The target, a putative PIN family toxin from a bacterial toxin-antitoxin system: MQVFNAFYIVLDSNVIIASFASRGLCYDVFELCLSEHQIVISKALLREIARGLRKKIKLPKSLVKRIQDFLTSESEIAMAAKVPSDSCRDPGDLEILGIALVSRADVIVSGDEDLLALKEFRSIPVLSPREFWHFIQRRVRRSKGCQK

The starting nanobody: EVQLVESGGGLVQPGGSLRLSCAASGFTSSSNNIIHWVRRAPGKGEELVARLNPFLGGTYYADSVKGRFTISADISKNTAYLQMNSLRVEDTAVYYCARKRKMKKPGRPKSPLDHWGQGTLVTVSS

Predicted complex (target, then binder):
């Protein structure tokens, strides 16, 4: 049976958190990944998202719990692989790289300059939300001809 | 385990209407899951027709059905609906409802939607 051409995508916590603040580019990326692709997260990343929703967005605990349940049901949960501690400065960034490695992700999407500076990790591209949006639209157009 | 059952398909003339139902059976609190309607037409692959995010409240419609189809849900009945109006011959397909499986299988599936119903046939013909 023919299926969608799905990518495995690791979204940085801030991309997901921003999606709950406003309907901008991060929201559009998040919705596309939910509907047509497979998001991969870890329990540690989910906890970081929850803290950001409470601290940055100021959502009540009950709503944050509902968001955590939603993300768990719509994402693949992975245990991040160990990556060399010098791959990136920040421990949160190391978690992103570890998730991508263990899941053999097709792409990492982040606005974080330290991650973006890598350009790729173990042949996994690191793209900004804007770069990812253009990348995914290009592949759809090329694989299906002139799509609008 | 949740089972998805589609109903409401049939034969209808162009310009007609049908309402498809997707009932989720089994004991679950999965009413927050994103519901997808996908169709498979002769000579075409699978097409995402509509999607409802009951949690975020967002909807998506394929350009081919926008303005004619409406997706909705009755959370109390664990049922999603696809109201199809102004039907065209090109809408002839088997329609499936689908969602992501709560318990992930080992390996890497080709599609994130790996929990599907058996489908309901819609035939639009004079």
């Amino acid at each position: 049976m023919q299926v969608f051409n799905a990518f495995y995508i690791v979204l940085d916590s801030n991309v997901i958190i921003a999606s709950f603040a406003s309907r901008g580019l991060c929201y559009d990326v998040f919705e596309l990944c939910l509907s047509e692709h497979q998001i991969v997260i870890s329990k540690a990343l989910l906890r970081e998202i929850a803290r950001g929703l409470r601290k940055k967005i100021k959502l009540p605990k009950s709503l944050v719990k509902r968001i955590q349940d939603f993300l768990t049901s719509e994402s693949e949960i992975a245990m991040a692989a160990k990556v060399p501690s010098d791959s990136c400065r920040d421990p949160g960034d190391l978690e992103i790289l570890g998730i991508a490695l263990v899941s053999r992700a097709d792409v990492i999407v982040s606005g974080d300059e330290d991650l973006l500076a890598l350009k790729e990790f173990r042949s996994i591209p690191v793209l900004s939300p804007r770069e990812f949006w253009h990348f995914i639209q290009r592949r759809v157009r090329r694989s299906k001809g002139c799509q609008k | 385990e949740v089972q998805l059952v589609e109903s409401g398909g049939g034969l209808v003339q162009p310009g007609g209407s049908l309402r498809l139902s997707c009932a989720a059976s089994g004991f679950t609190s999965s009413s927050n899951n994103i519901i997808h309607w996908v169709r498979r037409a002769p000579g075409k692959g699978e097409e995402l027709v509509a999607r409802l995010n009951p949690f975020l409240g967002g909807t998506y419609y394929a350009d081919s059905v926008k303005g004619r189809f409406t997706i909705s849900a009755d959370i109390s009945k664990n049922t999603a609906y696809l109201q199809m109006n102004s039907l065209r011959v090109e809408d002839t397909a088997v329609y499936y409802c689908a969602r992501k499986r709560k318990m992930k299988k080992p390996g890497r599936p080709k599609s994130p939607l790996d929990h599907w119903g058996q489908g309901t046939l819609v035939t639009v013909s004079s």

The site combined the target's helices around Glu31, Ser35 and Phe70 with its N-terminal stretch and a patch around Tyr8 and Asp106. Numbering runs sequentially along each chain and follows no antibody scheme. All structures here were computed, and every effect reflects a model's assessment of the interface, not a measurement.

All three of the nanobody's binding loops took part. In CDR1, Asn33 and Ile34 met target Glu74. In CDR2, Arg51 formed a salt bridge with target Glu31, while Phe55 and Leu56 lay on hydrophobic surface. CDR3 reached target Phe4, Tyr8 and Asp106.

The first candidate combined Asn33Leu, Arg51Leu, Asn53Leu and Phe55Asn, and was predicted to bind worse than the start. Leucine could not replace the side-chain hydrogen bonds to target Glu74, Glu31 and Ser35, and asparagine was a poor substitute for a ring resting against target Ile67 and Phe70. Those losses were plausible causes, though the model could not place the binder reliably.

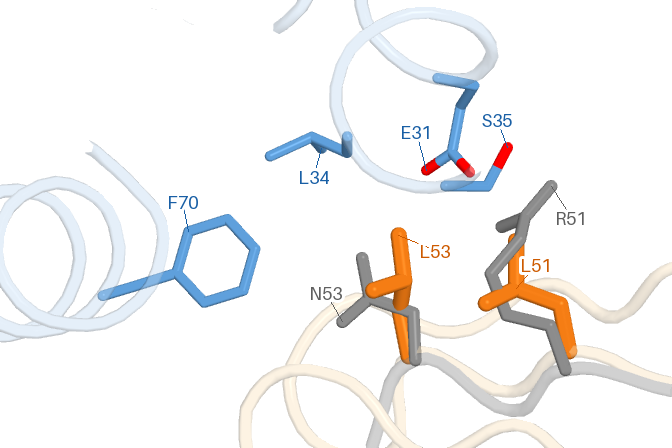
Arg51Leu and Asn53Leu overlaid on the earlier pose near target Glu31, Ser35 and Phe70, with old side chains gray, new ones orange and target residues blue. Each close-up shows one of several predicted models, with close polar atoms joined by dashes; the discussion ignores those that don't recur across predictions.

With Lys100Leu and Lys104Gln in CDR3, computed binding went down. Binder Lys100 had hydrogen-bonded to the backbone of target Leu34 and Glu74, which a leucine side chain cannot do, while Lys104 only grazed the surface. No dependable pose emerged to confirm that explanation.

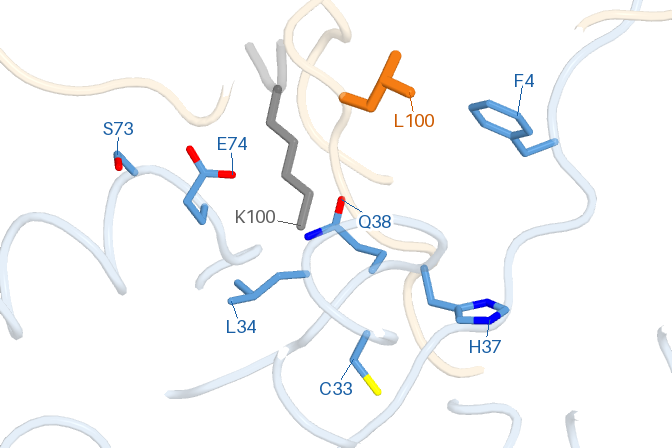
Lys100Leu overlaid on the earlier pose, beside target Leu34, His37 and Glu74.

Arg51Lys with Lys100Pro came out far behind in the prediction, with its placement uncertain. Lysine kept the charge at 51 but lacked the branched head that had engaged target Glu31 and Ser35. Proline removed the amine at 100 and may also have bent the base of CDR3.

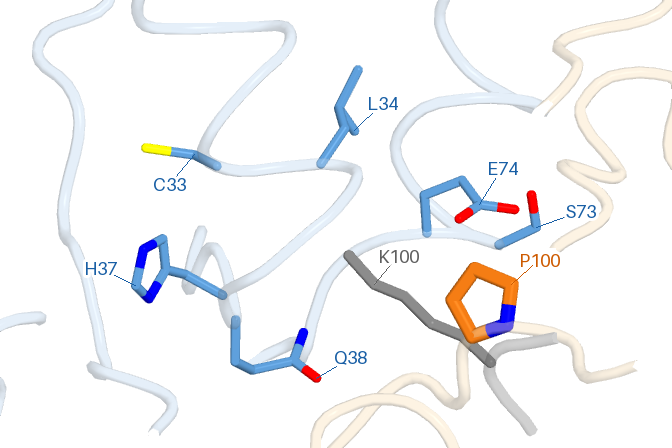
Lys100Pro on the earlier pose, near target Leu34, His37 and Glu74.

Ser111Phe and Leu113Met were predicted to destabilize the complex. Binder Ser111 had skimmed the target's N-terminal stretch, and Leu113 had rested on target Phe4. A bulky ring might have crowded that area, but the structure was too uncertain to tell.

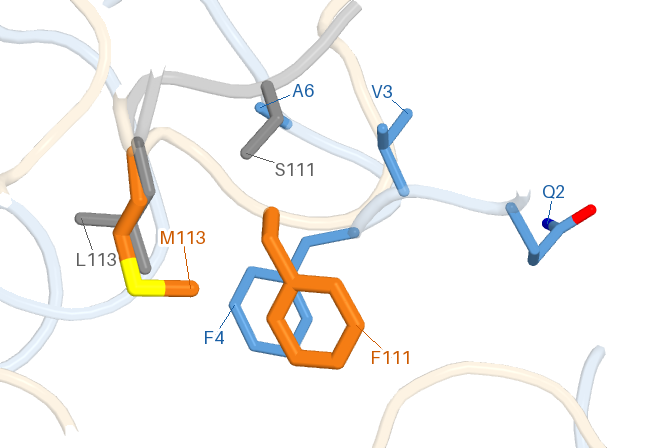
Ser111Phe and Leu113Met on the earlier pose, alongside target Val3, Phe4 and Ala6.

Met103Leu and Arg108Pro, both in CDR3, were predicted to bind far better than the start. Where methionine had found no lasting contact, Leu103 packed against target Tyr8 and Gln38 and made a backbone hydrogen bond to Gln38. Pro108 gave up the arginine's contacts with target Tyr8, Arg104 and Asp106, but binder Lys105 held that patch in the new model.

The whole pose shifted, too. Binder Ile34 left target Phe70 and Glu74 for Ser35, binder His36 bonded to that serine's backbone, and Arg51 gained packing against target Glu36. Leucine's fit or proline's stiffening of the loop could have been responsible, as neither was tested alone. This became the best design so far, and both edits were carried forward.

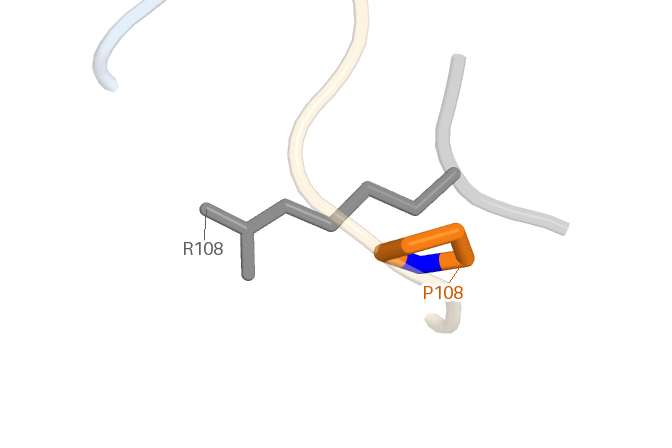
Arg108Pro with the old binder laid onto the new pose, and no target residue near enough to draw.

Arg101His, Leu103Gln, Gly107Ser and Pro108Gln sent computed binding sharply down from that new baseline. Gln103 merely brushed the target, losing leucine's hold on target Tyr8 and Gln38. The other edited positions had made little contact, so 103 was the natural suspect, although loop shape may also have mattered.

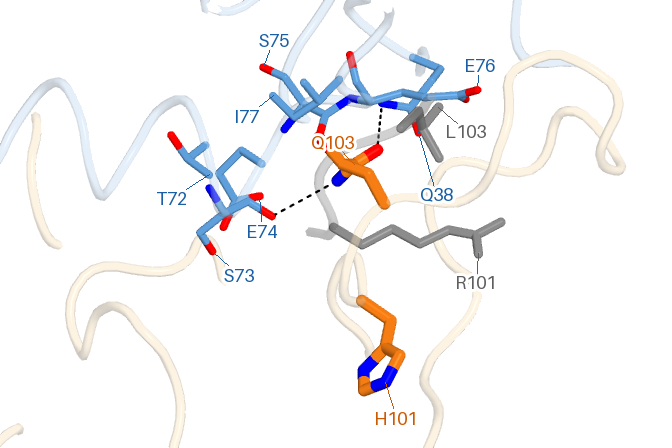
Leu103Gln and Arg101His near target Gln38 and Glu76, with the old binder laid onto the new pose.

Next came Gly58Tyr, Lys102His, Ser111Leu and Pro112Phe, together predicted to bind much worse. New contacts did form: Tyr58 lay on target Tyr27 and Glu31, and Leu111 on target Ala6, Glu36 and His37. But the pose moved, Lys102's bonds to the backbone of target Thr72 and Ser75 disappeared, and binder Ile34 and His36 let go of target Ser35. The gains apparently did not repay the losses.

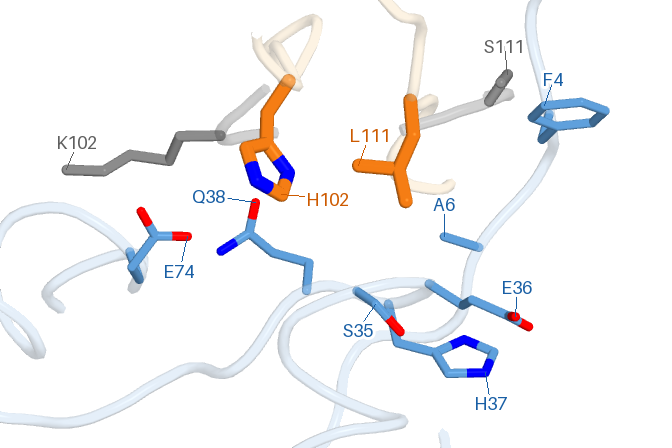
Lys102His and Ser111Leu among target Phe4, Ala6, Glu36, His37 and Gln38.

Pro109Arg with Pro112Ile came out behind in the prediction. Arg109 traded packing on target Asn5 for Ala6 and a salt bridge to Asp106. Ile112 kept target Ala6 and Glu36 but exchanged Phe4 for His37. These contacts did not clearly explain the decline.

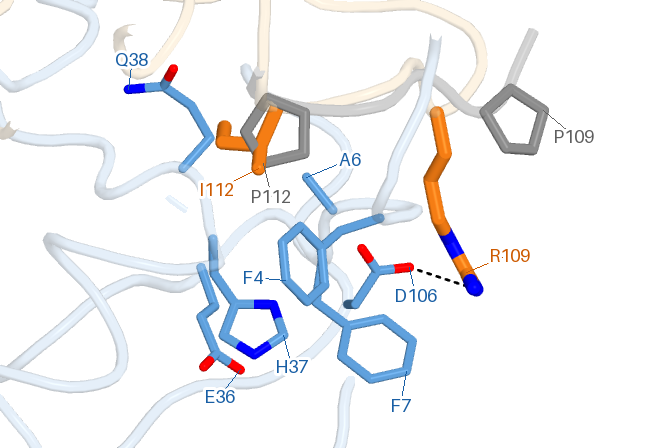
Pro112Ile and Pro109Arg with target Phe4, Ala6, Glu36 and Asp106.

Arg51Asn, Leu56Ile, Thr59Asp and Leu113Val were predicted to destabilize the complex greatly, and gave no trustworthy pose. In the best design so far, Arg51 paired with target Glu31 and Glu36, while Leu56 nestled among target Phe20, Tyr27, Phe30 and Leu34. Removing a positive charge from CDR2 and adding a negative one probably suited those glutamates poorly.

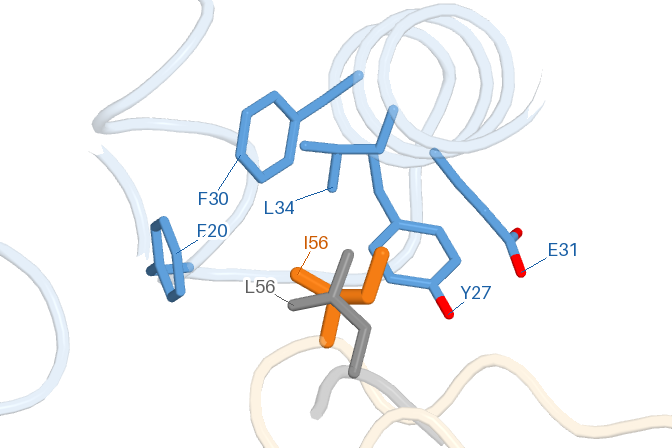
Leu56Ile beside target Phe20, Tyr27, Phe30 and Leu34.

Computed binding fell steeply with Leu56Gly, Arg101Leu, Leu103Gly and Leu113Val. The glycines stripped away side chains that had covered the target's Phe20 patch and Tyr8, and valine shortened the reach toward target Val3 and Phe4. The model settled on no clear arrangement, but lost hydrophobic packing was a likely cause.

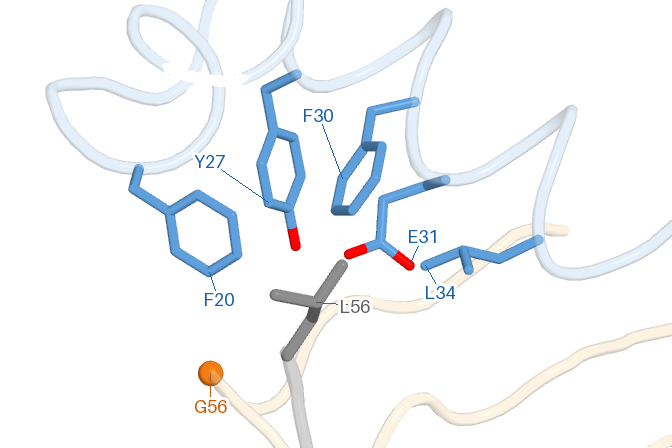
Leu56Gly facing target Phe20, Phe30 and Leu34.

A candidate carrying Leu56Ile, Thr59Trp, Lys102Asp and Lys110Tyr was predicted to bind far worse and could not be placed with confidence. Aspartate could not donate the hydrogen bonds that Lys102 had given the target's backbone. Isoleucine, which branches closer to the main chain than leucine, may also have fitted the hydrophobic patch less well.

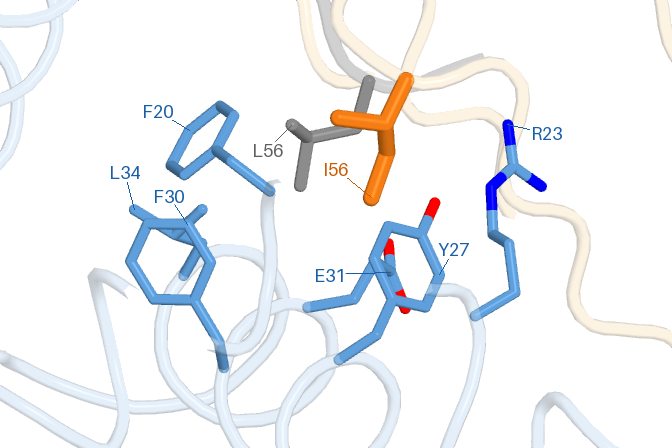
Leu56Ile on the earlier pose, near target Phe20, Arg23, Tyr27 and Leu34.

Leu103Asp, Lys104Asp, Lys110Arg and Ser111Lys finished far behind in the prediction. Binder residues 103, 104 and 110 had made backbone hydrogen bonds to target Gln38, Tyr8 and Ala6, respectively. Their fate was unclear without a reliable structure, but putting a charge where leucine had packed against an aromatic ring was probably costly.

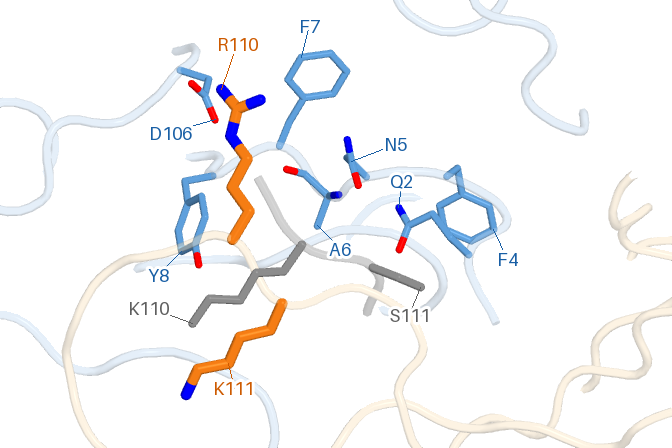
Lys110Arg and Ser111Lys on the earlier pose, along target Phe4, Asn5, Ala6 and Tyr8.

Lys104Arg and Pro109Arg lowered computed binding by a wide margin. Binder Lys104 had bonded to target Tyr8 through its backbone, which arginine could in principle also do, and Pro109 had leaned on target Asn5. With the new pose unresolved, the contacts offered no clear reason.

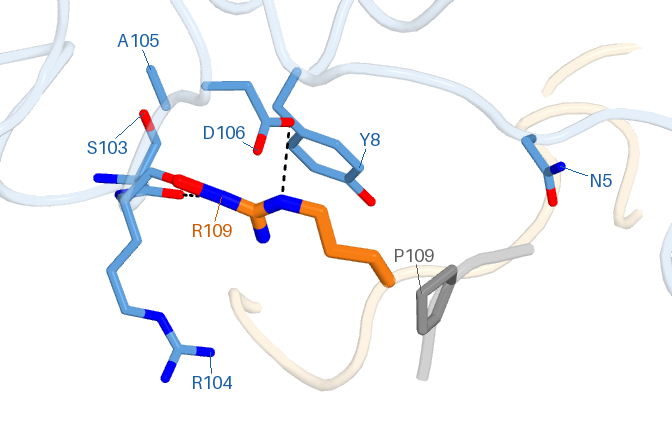
Pro109Arg near target Asn5, Tyr8 and Asp106.

The pair Leu56Arg and Leu113Tyr was predicted to bind much worse. The first edit brought a charge to the largely hydrophobic patch around target Phe20, and the second put a larger ring where leucine had met target Val3 and Phe4. Either could have been at fault, and no firm pose distinguished them.

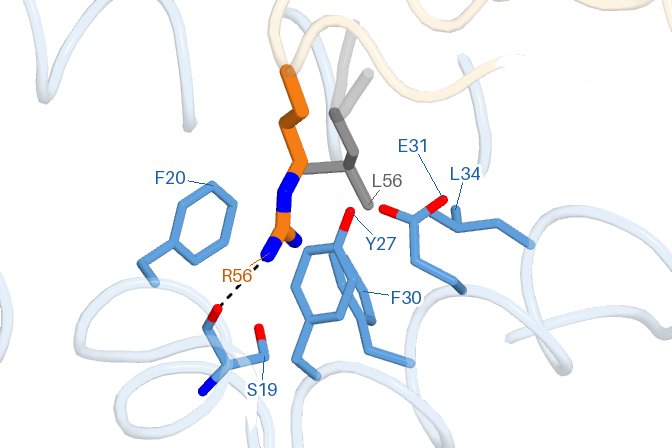
Leu56Arg against target Phe20, Tyr27, Phe30 and Glu31.

Ser29Gly, Phe55Ala, Leu103Ile and Ser111Glu were predicted to destabilize the complex severely, leaving its geometry in doubt. Alanine was too small to cover target Arg66, Ile67 and Phe70 as Phe55 had. Isoleucine at 103 stayed hydrophobic, but its different shape may have disturbed the fit against target Tyr8.

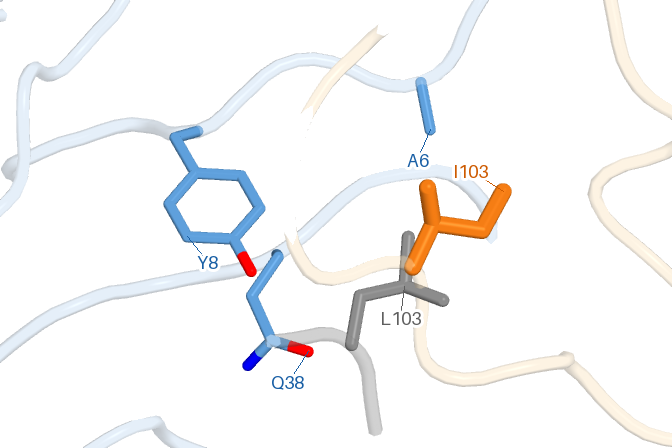
Leu103Ile next to target Ala6, Tyr8 and Gln38.

With Ser29Phe, Gly58Ala, Lys105Ile and Pro112Val, the design came out far behind in the prediction. Isoleucine could not keep Lys105's salt bridge to target Asp106, and valine replaced a proline seated on target Phe4, Ala6 and Glu36. No convincing pose showed which change mattered.

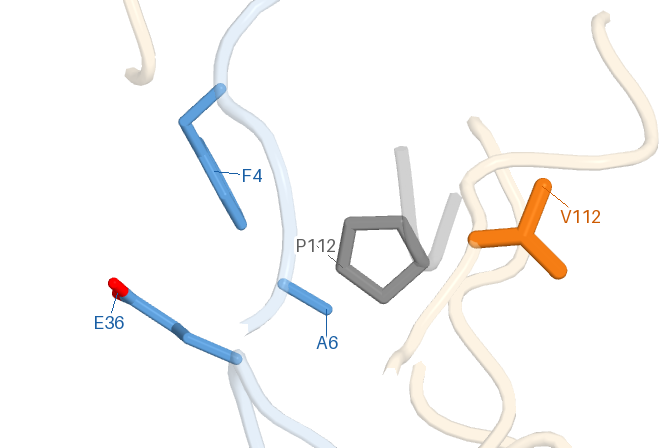
Pro112Val on the earlier pose, by target Phe4, Ala6 and Glu36.

Phe55Leu, Leu103Gln, Lys110Gly and Leu113Phe drove computed binding far down, again without a secure placement. The binder lost its ring against target Phe70 and its leucine against target Tyr8. Those seemed likelier causes than the edit at 110, where the bond to target Ala6 had needed only backbone atoms.

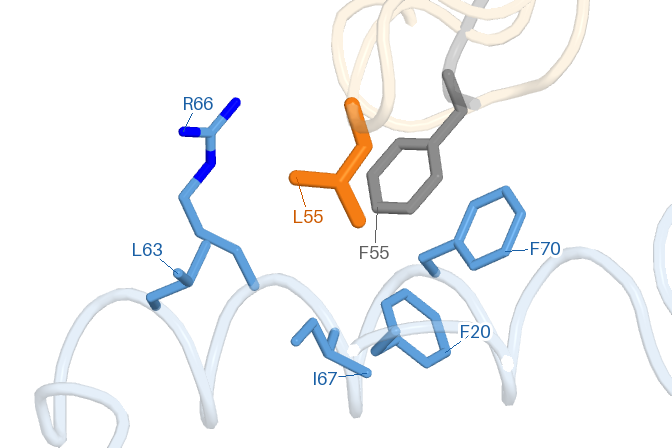
Phe55Leu beside target Arg66, Ile67 and Phe70.

Gly58Ala, Lys105Ile, Pro109Arg and Lys110Gly together were predicted to bind better, and all were kept. Ile105 spread over target Tyr8, Val40, Glu76 and Ser103. Arg109 also packed on Tyr8 and took over Lys105's former salt bridge to target Asp106 and hydrogen bond to the backbone of target Arg104. Gly110 preserved the backbone bond to target Ala6. In CDR2, Ala58 settled against target Glu31, while Leu56 lost its bond to target Arg23 and its packing on Tyr27.

Each of these edits had appeared in a losing candidate, but Ile105 and Arg109 had never been paired. They may have complemented each other, one adding hydrophobic packing while the other maintained the charge pair, though no candidate isolated that effect.

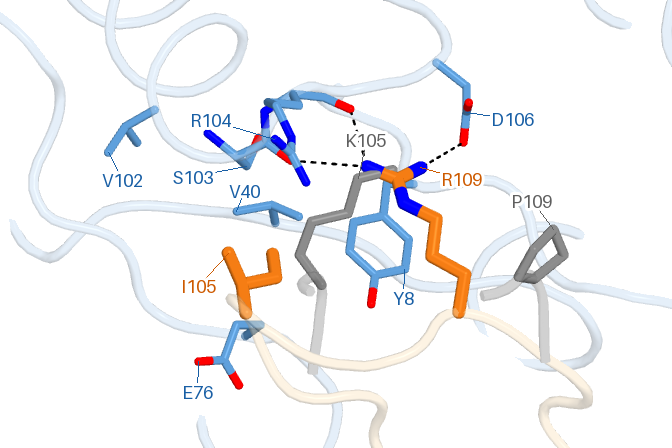
Lys105Ile and Pro109Arg with target Tyr8, Val40, Glu76, Arg104 and Asp106.

That candidate was the best overall, carrying Gly58Ala, Met103Leu, Lys105Ile, Arg108Pro, Pro109Arg and Lys110Gly. It was predicted to bind far better than the start, with moderate confidence in the modelled interface.

Its sequence: EVQLVESGGGLVQPGGSLRLSCAASGFTSSSNNIIHWVRRAPGKGEELVARLNPFLGATYYADSVKGRFTISADISKNTAYLQMNSLRVEDTAVYYCARKRKLKIPGPRGSPLDHWGQGTLVTVSS

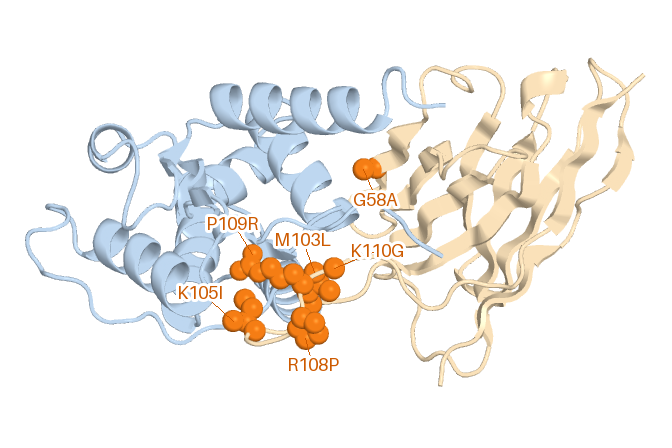
The whole final complex, with the target pale blue, the binder pale orange and side chains that differ from the start as orange spheres.

Against this target, the predictions favored hydrophobic anchors flanked by well-placed positive charges. On the helices, that meant an aromatic ring at binder position 55 for target Ile67 and Phe70, leucine at 56 for target Phe20, Phe30 and Leu34, and arginine at 51 for target Glu31 and Glu36. In CDR3, it meant lysines at 100 and 102 to bond to the target's backbone, Leu103 and Ile105 around target Tyr8, and a positive side chain within reach of target Asp106, finally Arg109. Binder Pro112 and Leu113 covered target Phe4, while position 110 contributed through its backbone.

The predictions disfavored candidates that shrank or reshaped the anchors at 55, 56 and 103 or made them polar, replaced Arg51, Lys100 or Pro112, or added acidic residues to the loops. Those edits always came in groups, so the warnings are strongest for the combinations, and an edit that loses in one setting can still belong in a design with better predicted binding.